A minibinder for bacterial molybdenum cofactor biosynthesis protein B

The starting design is a 77-residue minibinder that lays its strands and adjoining loops across a mostly helical surface of bacterial molybdenum cofactor biosynthesis protein B.

Target sequence: MSHQDHEAEAPKSLALGILTLSDTRGEAEDRSGAQLKELLSGAGHRIEAYAVIREDPGLIEATLKDWLAKPLDAIVTNGGTGLTSRDGTIEVARRLMQKELEGFGELFRFLSFQQIGPAGMLSRSTAGLASGKILVCLPGSTKAVRLAAARLLIPELPHMVREARR

Starting design: RPPFVVRLVSENFLLISMDDNFDEEVSREEALRYAEENGLEILEVNDKAAVLRIRDPDGRRGIIYFFSPEEEERRRR

Here is the predicted structure of the unmutated complex.
């Protein structure tokens, strides 16, 4: 079965949760989350959960656990992915994953390298299987969410969700 | 007058920006003018996300990015 056949069989409209992790922004200032919502809804998906929470690992874990129990197909986070002690999103997400899709982060950094050269090595992101859903973690900049949505999520998220259900 | 780049990112969804890397934005006024000049139907202006939602003459949906009020203020300095 070809890649195109897999995409044609995948659900085309997904129920998504969008979670922004920021110590500085509320919903009114969450441009990256707003752009994620616009890009993913523009592609036909439904945004059925949305929040902006602080970069507190305990709060992140509690929120993700709550959302993993909801009737969502995938959760896309942005923020909290740098190298500081406050950047715990990826570590929390990995504890919730049964399988990590390392290729997501590899492709994201490859695409980031094409934009910004070696600085792209710091562009931390991941995706994986969590409780029958796809969990994606992105950096918190508008540039990063545009790149991931346009080049990875819009083309492949339905296929990833289908594979997570098998 | 830099040219807009149109990228088809899925079967019927367009991203329109001033560069291939989605780095460069235009003013809100420039985005609206581009849509009018190119026969794009304006479906929604989302100032929070700083995007203009459009439909092209072939029925494809799309987004044009524009810079936020904060970025507009920064550019005046």
């Amino acid at each position: 079965m070809s890649h195109q056949d897999h995409e044609a069989e995948a659900p085309k409209s997904l129920a998504l949760g969008i979670l922004t992790l920021s110590d500085t922004r509320g919903e009114a200032e969450d441009r990256s989350g707003a752009q994620l919502k616009e890009l993913l809804s523009g592609a036909g998906h439904r945004i059925e959960a949305y929040a902006v929470i602080r970069e507190d690992p305990g709060l992140i874990e509690a929120t993700l656990k709550d959302w993993l129990a909801k009737p969502l197909d995938a959760i896309v986070t942005n923020g909290g992915t740098g190298l500081t002690s406050r950047d715990g999103t990826i570590e929390v997400a990995r504890r919730l994953m049964q399988k990590e899709l390392e290729g997501f982060g590899e492709l994201f950094r490859f695409l980031s390298f094409q934009q910004i050269g070696p600085a792209g090595m710091l562009s931390r992101s991941t995706a994986g299987l969590a409780s029958g859903k796809i969990l994606v973690c992105l950096p918190g900049s508008t540039k990063a969410v545009r790149l991931a949505a346009a080049r990875l999520l819009i083309p492949e998220l339905p296929h990833m969700v289908r594979e997570a259900r098998r | 007058r830099p040219p807009f780049v149109v990228r088809l990112v899925s079967e019927n969804f367009l991203l329109i920006s001033m560069d291939d890397n989605f780095d460069e934005e235009v003013s809100r006024e420039e985005a609206l003018r581009y849509a009018e000049e190119n026969g794009l139907e304006i479906l929604e202006v989302n100032d929070k996300a700083a995007v203009l939602r459009i439909r092209d003459p072939d029925g494809r949906r799309g987004i044009i990015y524009f810079f936020s009020p904060e970025e507009e203020e920064r550019r005046r300095r």

From the binder's strands, Val9 touches target Ile154, Leu15 and Ile63 meet target Leu39, and Tyr65 lies against target Gln35 and Arg146. Binder Asn46 and Arg53 engage target Glu38, while binder loop residues Asp23 and Glu25 pair with target Lys143 and Arg146. All structures and outcomes here are computed, with each effect judged by scoring a predicted interface and nothing measured in a lab.

The first variant, R7E with Y65F, is predicted to stabilize the complex greatly. Binder Arg7 holds a positive charge near target Arg151, and glutamate turns that likely repulsion into a salt bridge. Binder Phe65, lacking tyrosine's hydroxyl, keeps its contacts with target Gln35 and Arg146 and adds the nonpolar Leu39. Either change could account for the gain, and both enter the working design.

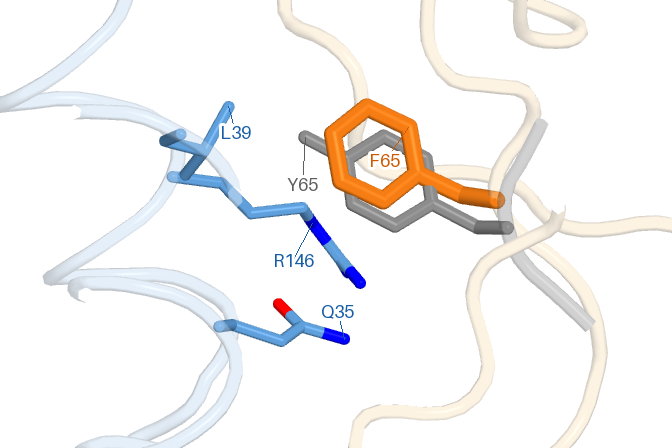
Y65F beside target Gln35, Leu39 and Arg146, with the old side chain gray, the new one orange and target residues blue. Only one of the repeated predictions is pictured each time, with dashes for its possible hydrogen bonds; only those that persist from model to model count as bonds in the text.

E11F with I63K ranks far lower. Binder Glu11 only grazes the target from a loop, whereas Ile63, on the fifth strand, rests on target Glu38 and Leu39. The variant cannot be placed reliably, so a penalty for putting a charge against that leucine is only an inference.

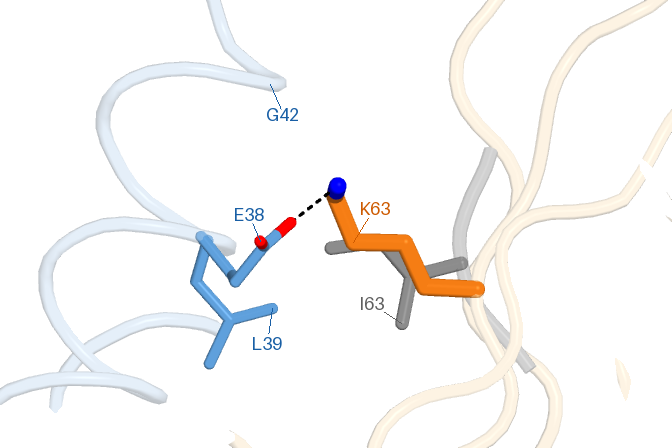
I63K with target Glu38, Leu39 and Gly42.

Together, F13L, V51Y and F65Q are predicted to be very damaging. Binder Phe13 spans target Leu39, Gly42, Ala43 and Ile154, but leucine reaches only Gly42. Binder Tyr51 loses valine's contact with target Glu38, and binder Gln65 trades broad packing for a hydrogen bond to target Arg146. The binder shifts, perhaps because its strands offer a poorer nonpolar fit.

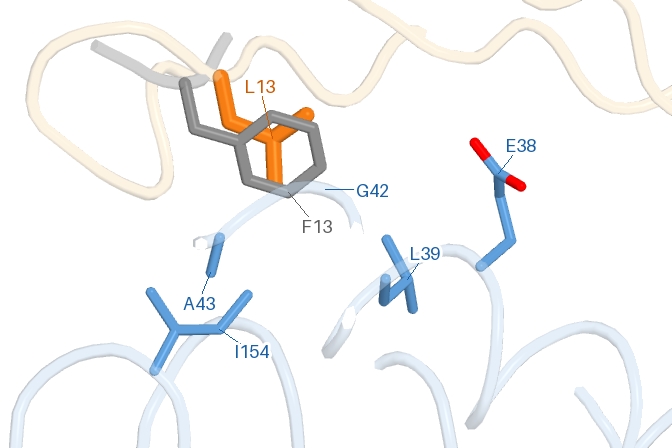
F13L among target Glu38, Leu39, Gly42, Ala43 and Ile154.

The variant carrying D47W and F65G is far inferior by the score. In a binder loop, Trp47 loses the backbone hydrogen bond that aspartate makes to target Arg31. Glycine removes the ring at position 65 and scarcely reaches target Arg146. Binder Phe13 and Leu15 also leave target Leu39, suggesting that the ring supports its neighbors' packing.

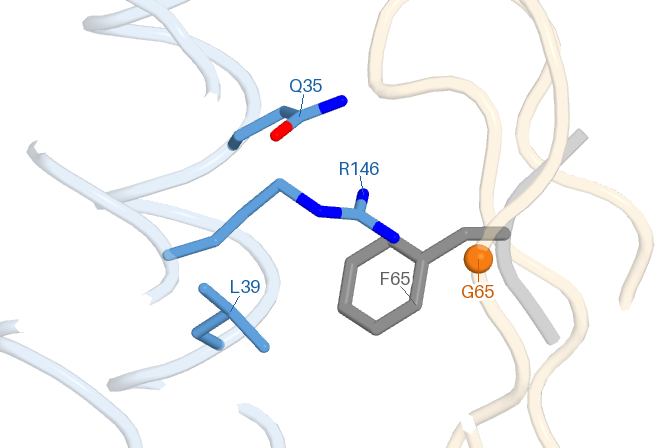
F65G with target Gln35, Leu39 and Arg146.

Pairing F22D with K48Y is predicted to destabilize the complex. Binder Phe22 lies against target Ala150 and Arg151 and bonds through its backbone to target Arg146, while aspartate makes no lasting contact. Binder Tyr48 keeps lysine's contacts with target Glu27, Ala28, Arg31 and Ala34, which makes the loss at position 22 the likelier cause.

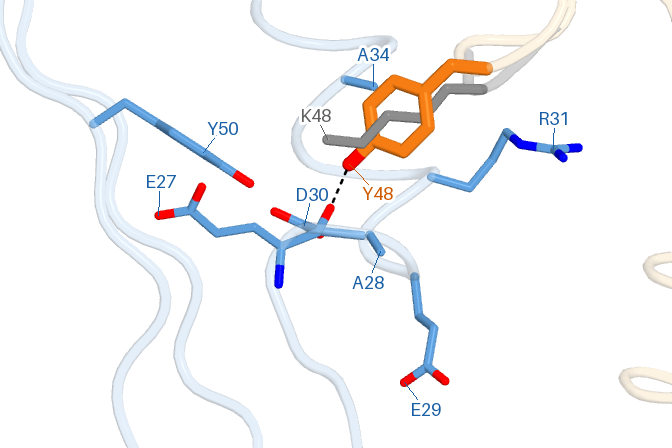
K48Y near target Glu27, Ala28, Arg31 and Ala34.

With A49E and E70R, the design ranks much lower. The binder's small Ala49 fits against target Ala34 and Gln35, and its Glu70, on the second helix, forms a salt bridge with target Arg31. No dependable arrangement emerges for the variant. Glutamate may crowd the first site, and arginine may be repelled at the second.

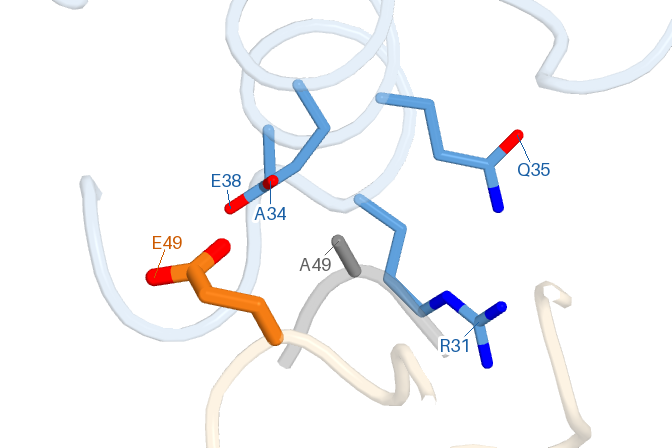
A49E with target Arg31, Ala34, Gln35 and Glu38.

The combination K48L, V51I and F65L is inferior by the score. Binder Leu48 spreads along target Ala28 to Arg31 and Ala34, but gives up the hydrogen bonds to target Glu27 and Arg31. Binder Ile51 meets target Glu38 as valine does. Binder Leu65 retains target Arg146 without reaching Gln35 or Leu39, so hydrophobic character alone may not replace the ring.

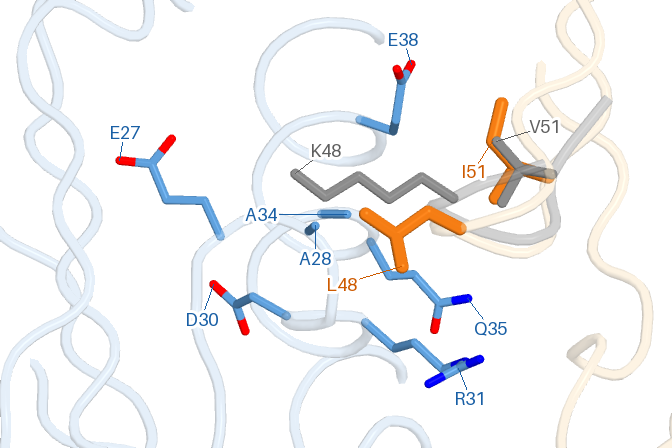
K48L and V51I near target Glu27, Ala28, Arg31, Ala34 and Glu38.

R53H plus F65E is predicted to destabilize the complex severely. The first change removes the fourth-strand arginine that pairs with target Glu38, and the second puts an acid where a ring covers target Leu39. Both are plausible costs, but the variant's placement is too uncertain to show new contacts.

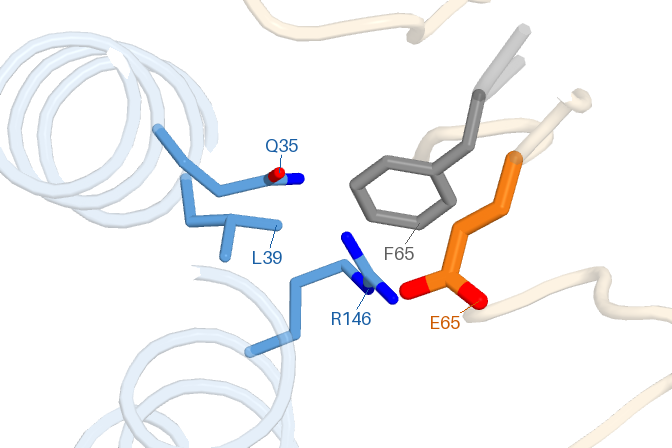
F65E with target Gln35, Leu39 and Arg146.

The loop changes M18G and E25D are predicted to be advantageous, and both join the working design. Binder position 18 has no consistent target contact in either form, and the shorter Asp25 keeps the salt bridge to target Arg146. The contacts do not explain the gain.

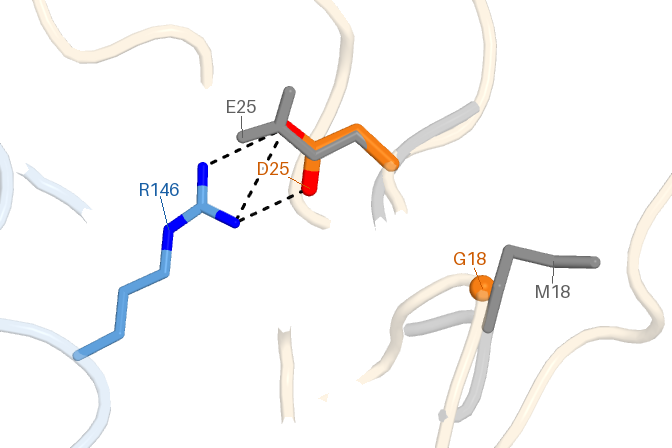
E25D and M18G with target Arg146.

V26P with K48E is predicted to be tolerated, ranking about level, and the working design stays as it is. Neither valine nor proline at binder position 26 holds onto the target. Binder Glu48 loses target Glu27 and Ala28 but keeps Ala34 and the backbone bond to Arg31, suggesting that lysine itself is dispensable.

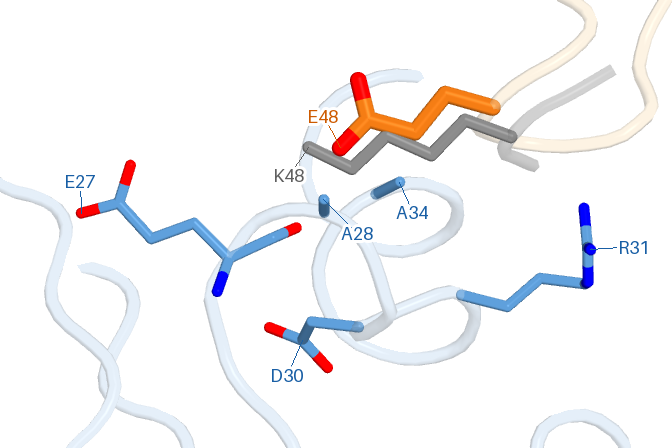
K48E near target Glu27, Ala28, Asp30, Arg31 and Ala34.

A variant with V9S, D25E and F65L ranks far lower. On the first strand, serine only brushes target Ile154, where valine packs. The restored binder Glu25 makes no steady contact here, although it pairs with target Arg146 in earlier designs. Binder Leu65 again misses target Gln35 and Leu39, so several losses may add up.

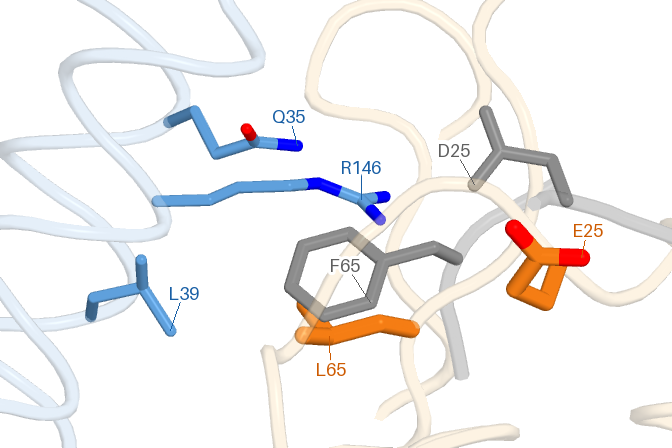
F65L and D25E with target Gln35, Leu39 and Arg146.

Combining V26P with A50S is superior by the score, and both are carried forward. On the fourth strand, Ala50 hardly reaches target Arg31 and Gln35, whereas serine forms a hydrogen bond to that arginine. Binder Pro26 still has no steady contact, while nearby Phe22 moves from target Ala150 to Leu147 and loses its backbone bond to Arg146. The serine's bond is a plausible source of the gain, but no variant tests it alone.

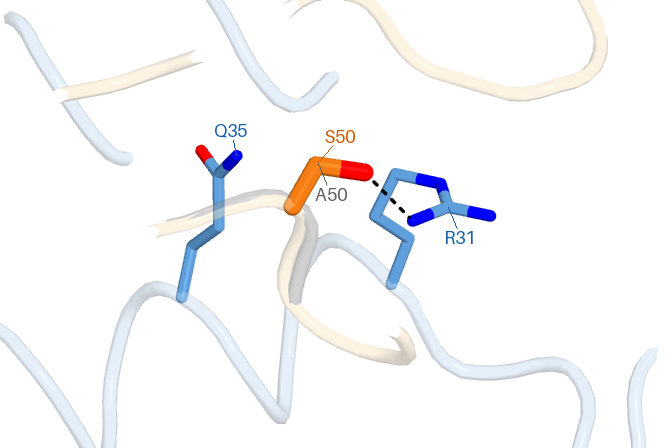
A50S beside target Arg31 and Gln35.

F22G, D25A and S68R are predicted to be highly damaging as a set. Glycine gives up the ring's packing against target Arg146 and Leu147, and alanine removes the salt bridge to that arginine. Where binder Ser68 touches target Arg31, arginine brings like charges together. Binder Glu7 also loses its bridge to target Arg151.

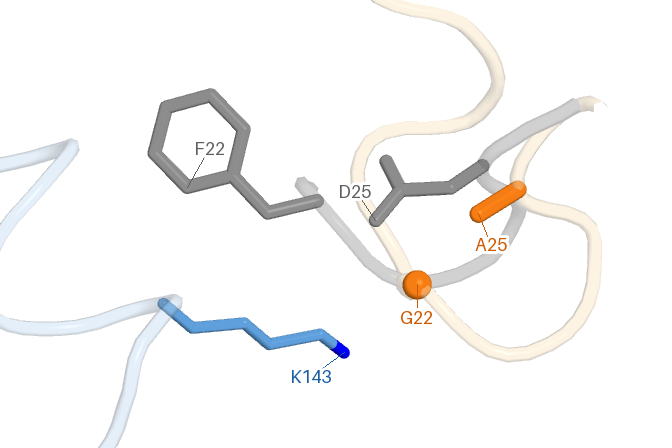
F22G and D25A near target Lys143, with the old binder laid onto the new pose.

Changing N21Y, A49T and F65N gives a variant far inferior by the score. Tyrosine loses asparagine's packing and hydrogen bond with target Gln115. Threonine keeps target Ala34 but loses Gln35. Binder Asn65 bonds to target Gln35 and touches Arg146 but leaves Leu39, and the binder shifts. As with glutamine at this position, a polar contact seems a poor substitute for the ring.

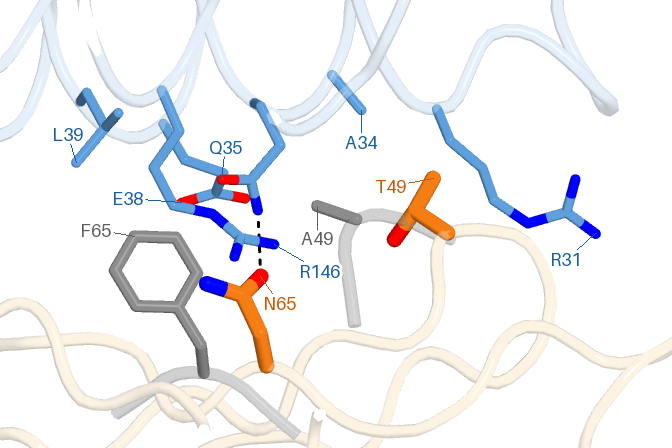
A49T and F65N with target Arg31, Ala34, Gln35, Glu38, Leu39 and Arg146.

The set L8E, L14F and F67R ranks higher and becomes part of the working design. None of these binder positions touches the target steadily, before or after. Elsewhere, binder Glu7 gains packing against target Arg151 and binder Val9 against target Ala150, while binder Phe13 leaves target Leu39. The effect may be indirect, and the contacts do not settle its cause.

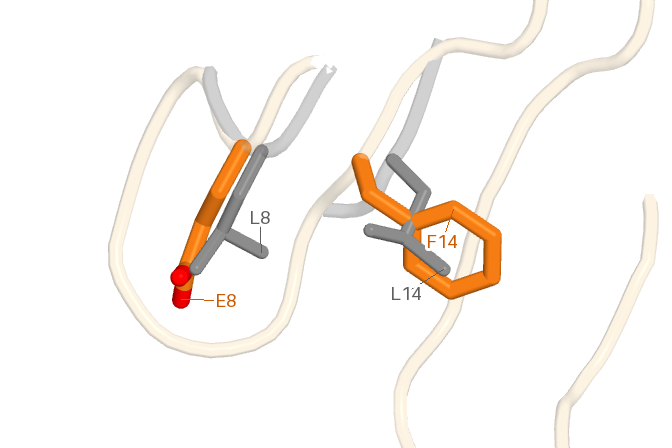
L8E and L14F, with no target residue close enough to be drawn.

This working design is the best overall and ranks far higher than the start, with a confidently predicted interface. It carries R7E, L8E, L14F, M18G, E25D, V26P, A50S, Y65F and F67R.

Final design: RPPFVVEEVSENFFLISGDDNFDEDPSREEALRYAEENGLEILEVNDKASVLRIRDPDGRRGIIFFRSPEEEERRRR

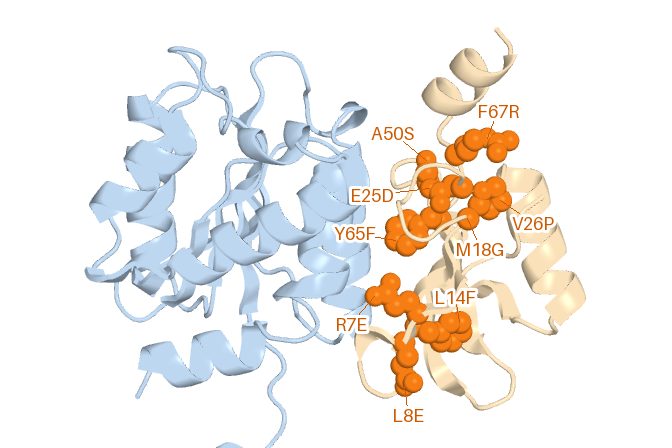
The whole final complex, with the target pale blue, the binder pale orange and side chains that differ from the start as orange spheres.

Since every variant combines changes, the lessons for single positions are inferences. The predictions favor a nonpolar strand face, with binder Val9, Phe13, Leu15, Ile63 and Phe65 covering target Leu39, Gly42, Ala43, Ala150 and Ile154. The most consistent evidence is for binder Phe65, as every variant replacing it ranks lower. In the binder's loops, a ring at position 22 and a small side chain at 49 appear preferred, while position 48 seems more permissive.

Around that face, the predictions favor complementary polar groups. Acids at binder positions 7, 23, 25 and 70 meet target Arg151, Lys143, Arg146 and Arg31 respectively. Binder Arg53 pairs with target Glu38, and binder Ser50 offers a hydrogen bond to target Arg31. They disfavor shrinking the contacting rings, putting charged or polar groups into the nonpolar patch, and placing positive side chains beside the target's arginines.